The starting design is an 88-residue helical minibinder that rests its third and fourth helices against a Pseudomonadota protein containing a calcium/calmodulin-dependent protein kinase II association domain.

Target sequence: MRYLTLIPFACALLASNVHAATSEPCHAASEKEIAGLFDRWNASLQTGNPAKVVANYASKSVLLPTLSNKPRLTADEKADYFVHFLEGKPVGSIDSRSIEVDCNSAVDAGLYTFKFADGKQVKARYTFTYKWSKGQWLITSHHSSAMPEKG

Starting binder sequence: QSPFQQFLQLLRQGGRNPTFDQFRRIVETFLRRQGRRIDDSPENRRLLMLMLYKYSKETDEDSEEHEHIFELFQEFLRQLREQRQRNQ

This is the structural model for those sequences.
Amino acid sequence: MRYLTLIPFACALLASNVHAATSEPCHAASEKEIAGLFDRWNASLQTGNPAKVVANYASKSVLLPTLSNKPRLTADEKADYFVHFLEGKPVGSIDSRSIEVDCNSAVDAGLYTFKFADGKQVKARYTFTYKWSKGQWLITSHHSSAMPEKG
Amino acid sequence: QSPFQQFLQLLRQGGRNPTFDQFRRIVETFLRRQGRRIDDSPENRRLLMLMLYKYSKETDEDSEEHEHIFELFQEFLRQLREQRQRNQ
């Protein structure tokens, strides 16, 4: 009787397949880091280029803008809003702010004011939500609403 | 044919690195095909900005090609604004 010894060929597993996109390690962030994301977004407005503004937003994200009833769900829909908004050459500033940071997510909410090139100012209530993914913070939702009380 | 397809066709005829004069002729031709005057109007600015945004989906928005086209667009608008101011 002859014994046949089968040597199993171990296939090398590709250890480099994509696993970072669905289970990100916790990115430790400060409130100062999250505050800087508004500065990035505000600086993008001053480029006058809607592509640079929309680049702050995650591919799956929602913009609820002050001056339109339509939620902006796609990059094209967001760009359509910003081609109008950018005409006024807006410069934003934070009036009051509350930041909460969790693992790979954050909320920045408060009041901001926009100054436009024609001298007009608009005050609004805002919420930005953020997700950390693939080495960057991107906006997942942005809500901006008018001040409801006069005076 | 959509306005974007018309714009893209004109832009591609000028190559990836048009001169300002080539870009100006592309934009003026496009605006005339859309039935628009060649002026510094909000409507023209919004239309052209939307066309350039849609073009950025063909390129990286941080690419040298995208930045070059955007700079030419800003120069085009600047010249139209100066012309409007001189005529007032």

On binder helix 3, M49 and Y53 cover a largely nonpolar target patch, while R46, K54 and K57 pair with the flanking target acids E87 and D76. Helix 4 meets the target's G48–N49 loop, and binder D62 and E67 pair with target K52. All structures and outcomes here come from computation, with nothing measured experimentally.

The first mutant, M49A, shortens a methionine that lies against target P50 and V83. It is predicted to underperform the baseline, the best design so far, and no reliable bound pose emerges. Alanine probably leaves that nonpolar surface uncovered.

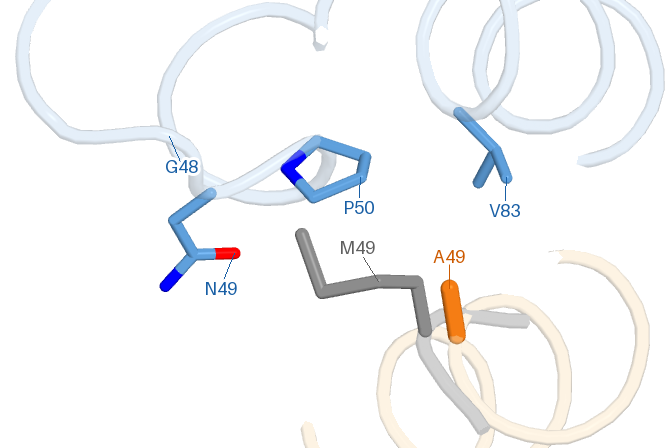
M49A beside target P50 and V83, with the old side chain gray, the new one orange and target residues blue. Dashes in these pictures mark polar contacts in a single prediction; the text follows the consensus of the predictions, so the two can differ.

K57R exchanges the lysine paired with target D76 for another positive residue. Predicted affinity is maintained, and the baseline stays. The arginine only grazes target A75, suggesting that the lost salt bridge contributes little.

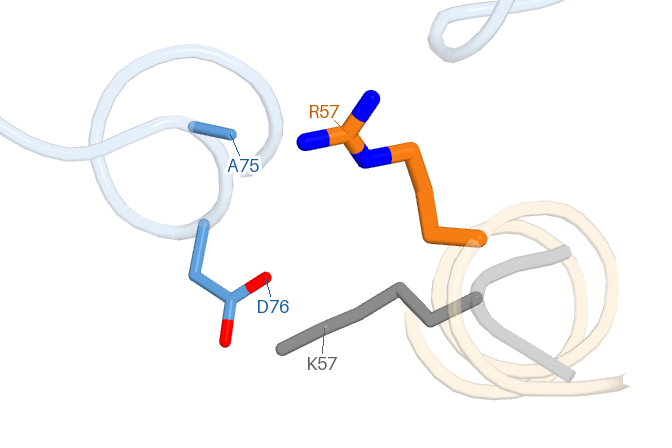
K57R beside target A75 and D76.

The next mutant combines P42H, K54N, H66Y and F70S. The original residues respectively brush target E87, pair with D76, hydrogen-bond to N49 and lie against G48 and N49. Against the baseline, it ranks lower for predicted binding and cannot be placed reliably. Losing the charge pair or the phenyl ring could be responsible, but neither is isolated.

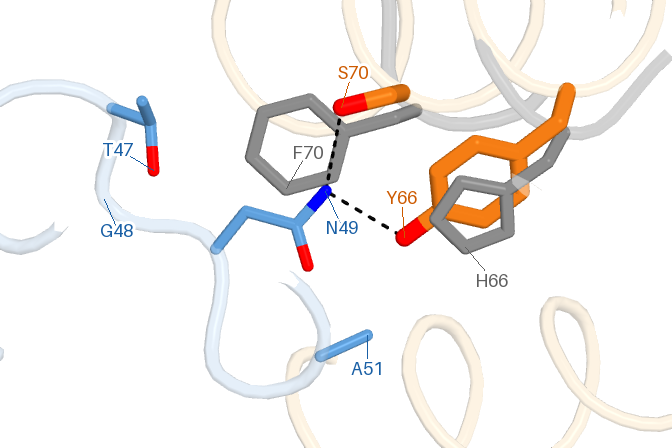
F70S and H66Y near target T47, G48, N49 and A51.

Y53H replaces a tyrosine that contacts target A51, V54, A75, D76 and A79 and hydrogen-bonds to the A75 backbone. The mutant is predicted to fall far short of the baseline, and its placement is uncertain. The smaller, more polar histidine probably cannot both fill this surface and reach the backbone.

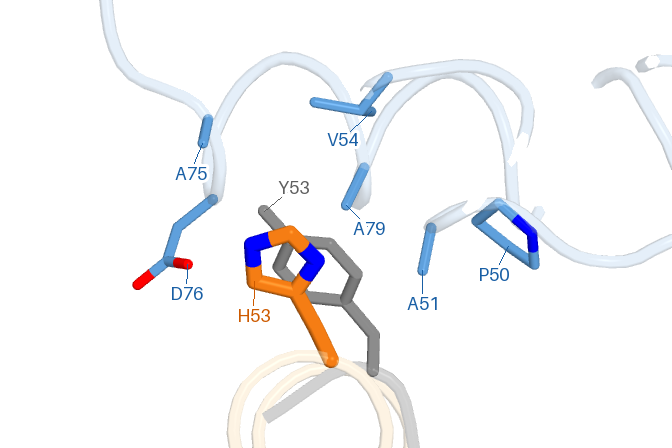
Y53H among target A51, V54, A75, D76 and A79.

M49R puts a long, charged side chain in place of the methionine on target P50 and V83. Predicted affinity increases greatly, and this becomes the baseline. R49 keeps both contacts, adds target L86, hydrogen-bonds to the G48 backbone and forms a salt bridge with E87. Its hydrocarbon stem apparently serves as methionine did, while its tip reaches polar partners.

The pose also shifts, bringing binder N17 to target K52 and binder P18 to target N49. Binder K54 and E67 lose their salt bridges, and Y53 no longer packs against target A75.

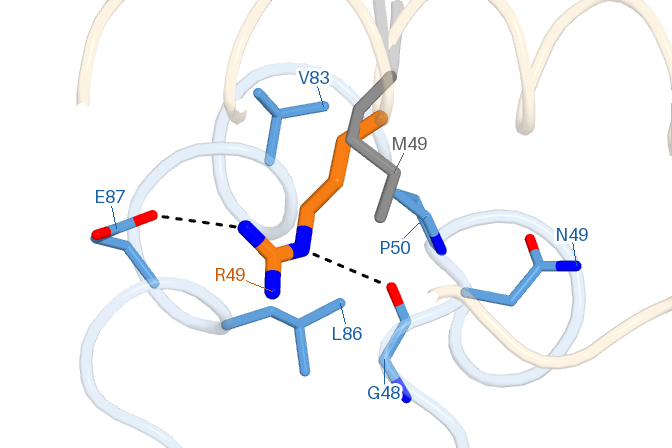
M49R among target G48, P50, V83, L86 and E87.

F20V, R49I and K57I together alter the new arginine, the lysine paired with target D76, and a helix 2 phenylalanine that rests on target G48 and shares a backbone hydrogen bond with T47. The mutant ranks far below the baseline for predicted binding, with no dependable pose. Loss of the arginine's reach is plausible as a cause, though the other substitutions may contribute.

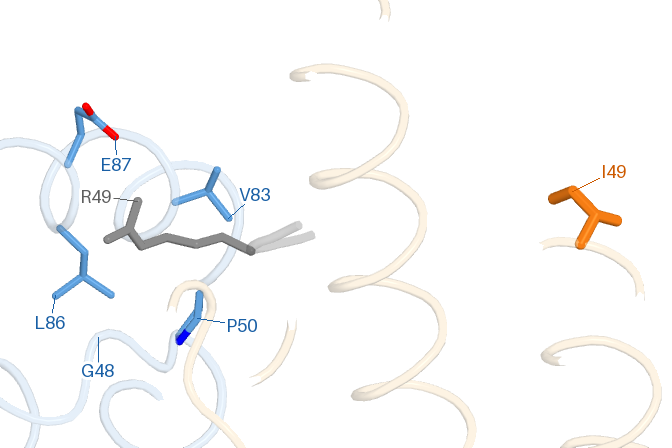
R49I laid onto the earlier design's pose, near target G48, P50, V83, L86 and E87.

N17K, L52Y and K57Y change binder residues that contact target K52, N49 and D76, respectively. The modelled binder underperforms the baseline by a wide margin and has no clear position on the target. A lysine facing target K52 may be repelled, or the tyrosines may crowd the interface.

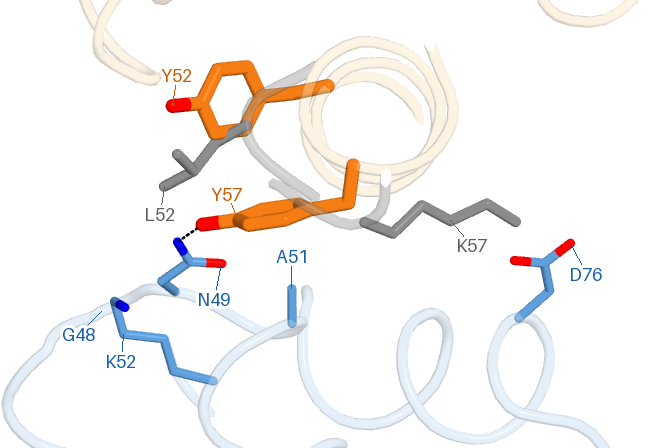
K57Y and L52Y near target N49, K52 and D76.

N17H alone changes the loop asparagine that leans on target K52 and makes a backbone hydrogen bond with it. Predicted affinity decreases sharply, leaving no trustworthy pose. The ring may be too bulky here, or may disfavor the loop shape that asparagine allows.

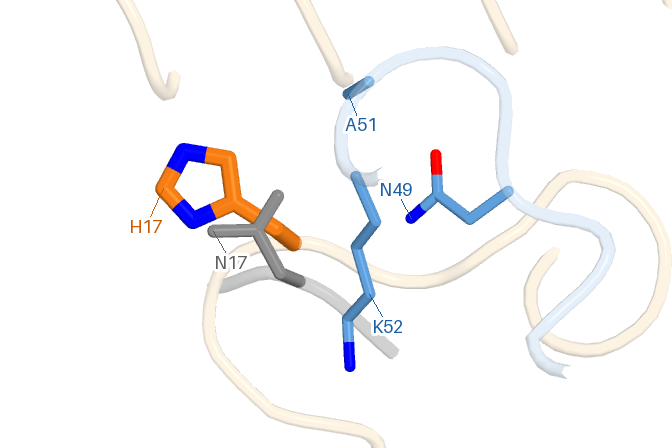
N17H laid onto the earlier design's pose, near target N49, A51 and K52.

K57Q removes the charge that pairs with target D76. The mutant ranks about level with the baseline for predicted binding and is not kept. Glutamine makes no lasting target contact, again suggesting that this salt bridge is dispensable.

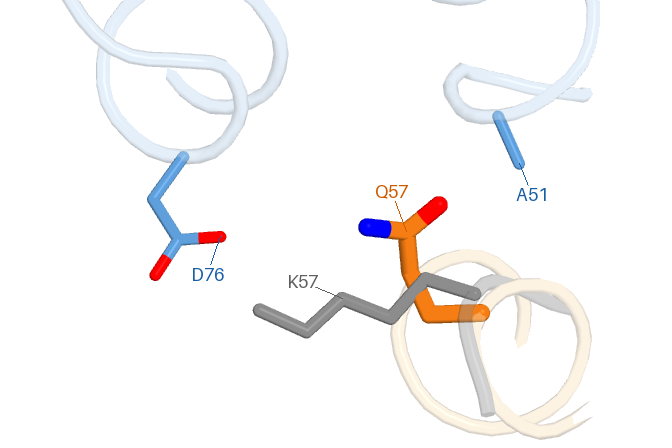
K57Q beside target A51 and D76.

F20Y, R49A and E71A add a hydroxyl to the ring on target G48, truncate the arginine spanning target G48 and E87, and remove a helix 4 acid with no regular target partner. The mutant is predicted to perform far below the baseline, and its pose is unresolved. The earlier alanine result makes R49A a likely contributor, without clearing the other two.

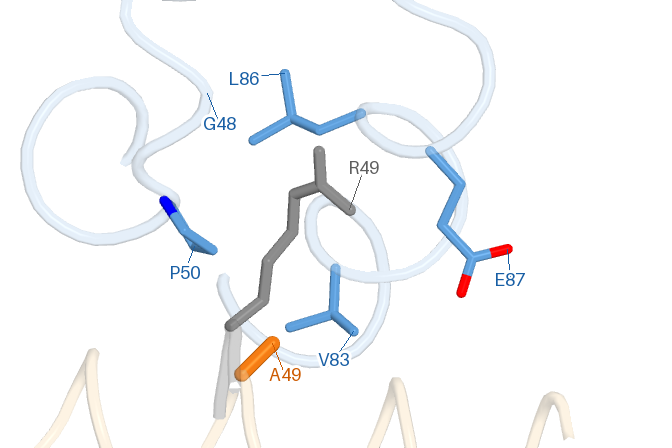
R49A among target G48, P50, V83, L86 and E87.

F20L puts an aliphatic side chain at the position that meets target T47 and G48. Computed affinity drops steeply, with no reliable pose. Leucine could in principle make the same backbone hydrogen bond, so the ring itself probably matters, either against target G48 or in supporting the binder's fold.

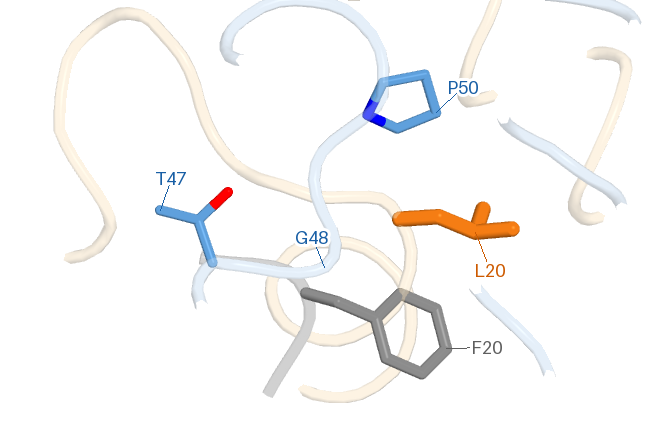
F20L laid onto the earlier design's pose, near target T47, G48 and P50.

T19S removes a methyl group from a loop residue touching target T47. Predicted binding ranks about equal to the baseline, which is retained. Serine keeps the contact, so the methyl appears unnecessary.

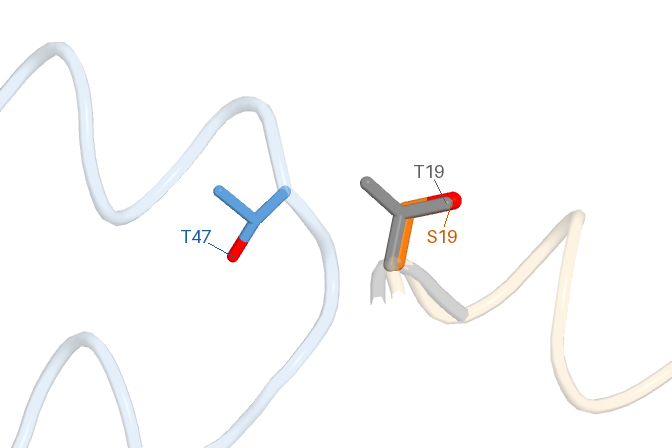
T19S beside target T47.

R46L replaces a helix 3 arginine that, in the current pose, lies along target V83 and H84. The binder is expected to perform like the baseline, and R46 stays. Leucine touches the same residues, implying that this contact depends on packing more than charge.

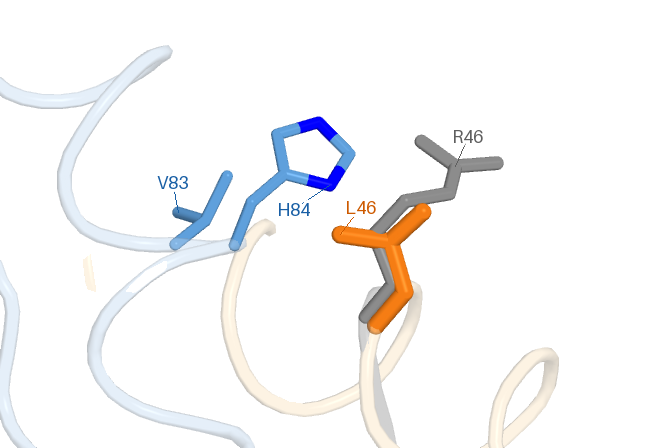
R46L beside target V83 and H84.

N17D, I38F and S56T change the asparagine at target K52, a loop isoleucine without a stable target contact, and a helix 3 serine hydrogen-bonded to target N49. Predicted affinity increases, and all three enter the baseline. D17 still rests on K52, though without the backbone hydrogen bond, and F38 finds no consistent partner. T56 keeps its bond and adds packing against target A51. The added methyl and an acid near a lysine could each help, but their effects cannot be separated.

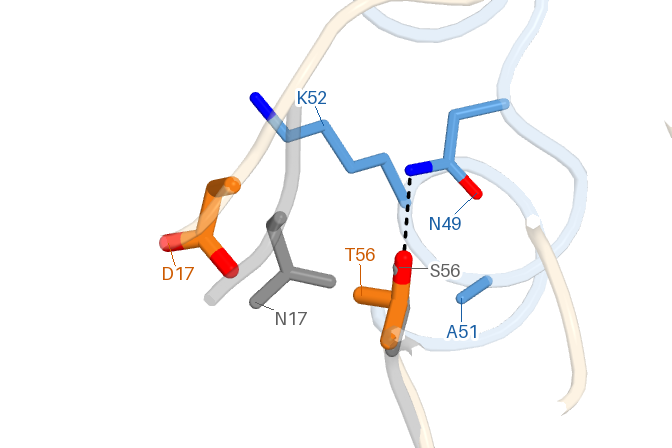
N17D and S56T near target N49, A51 and K52.

R49I, now alone, replaces the arginine contacting target G48, P50, V83, L86 and E87. It ranks far lower than the baseline for predicted binding. Isoleucine retains only V83, the pose shifts, and binder T19 leaves target T47. Hydrophobicity seems insufficient here without length and a polar tip.

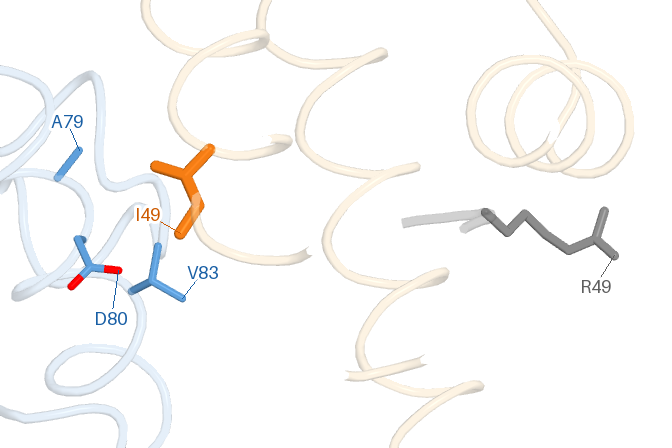
R49I with the old binder laid onto the new pose, near target A79, D80 and V83.

P18L, L50R, E65D and I69F arrive together. Binder P18 makes a backbone hydrogen bond with target N49, L50 just reaches target V83, and E65 and I69 on helix 4 have no persistent target contact. The mutant is predicted to outperform the baseline and replaces it. L18 keeps the bond, R50 settles against V83, and D65 and F69 remain unengaged. Elsewhere, binder Y53 regains its hydrogen bond to the target A75 backbone, and K54 takes over from K57 in pairing with target D76. Helix 3 may sit better, though no single substitution can be credited.

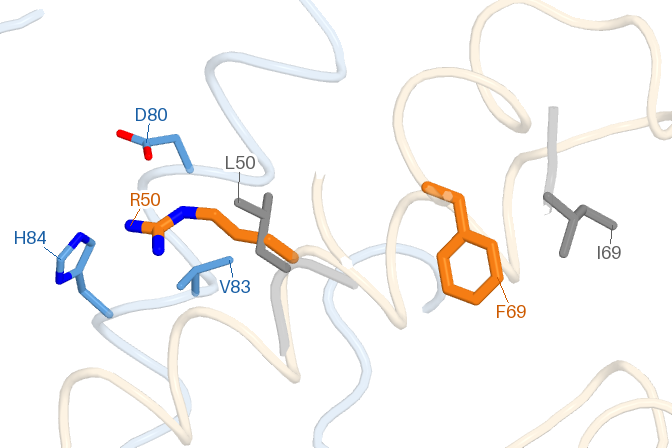
L50R and I69F, shown with target D80, V83 and H84.

This last mutant is the best design overall, with predicted binding far above the start. It carries N17D, P18L, I38F, M49R, L50R, S56T, E65D and I69F.

Final binder sequence: QSPFQQFLQLLRQGGRDLTFDQFRRIVETFLRRQGRRFDDSPENRRLLRRMLYKYTKETDEDSEDHEHFFELFQEFLRQLREQRQRNQ

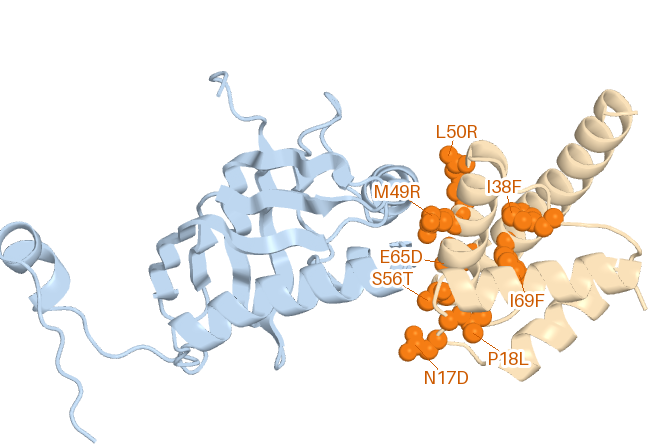
The whole final complex, with the target pale blue, the binder pale orange and side chains that differ from the start as orange spheres.

The predictions favor a binder anchored by two helix 3 residues. Position 49 does best as arginine, which lies across target P50, V83 and L86 and reaches the G48 backbone, although in the final model the salt bridge to target E87 belongs to binder R45. Position 53 favors tyrosine, covering target P50, A51 and A79 and hydrogen-bonding to A75 and D76. Along the target's T47–K52 stretch, the favored arrangement has backbone hydrogen bonds from binder positions 18 and 20, phenylalanine at 20, a small hydroxyl side chain at 56, and asparagine or aspartate at 17, the latter pairing with target K52 in the final model.

Binder positions 19, 46 and 57 tolerate the single substitutions tried, without predicted gain. The changes to avoid, by these predictions, are alanine or isoleucine at 49, histidine at 17 or 53, and leucine in place of the ring at 20.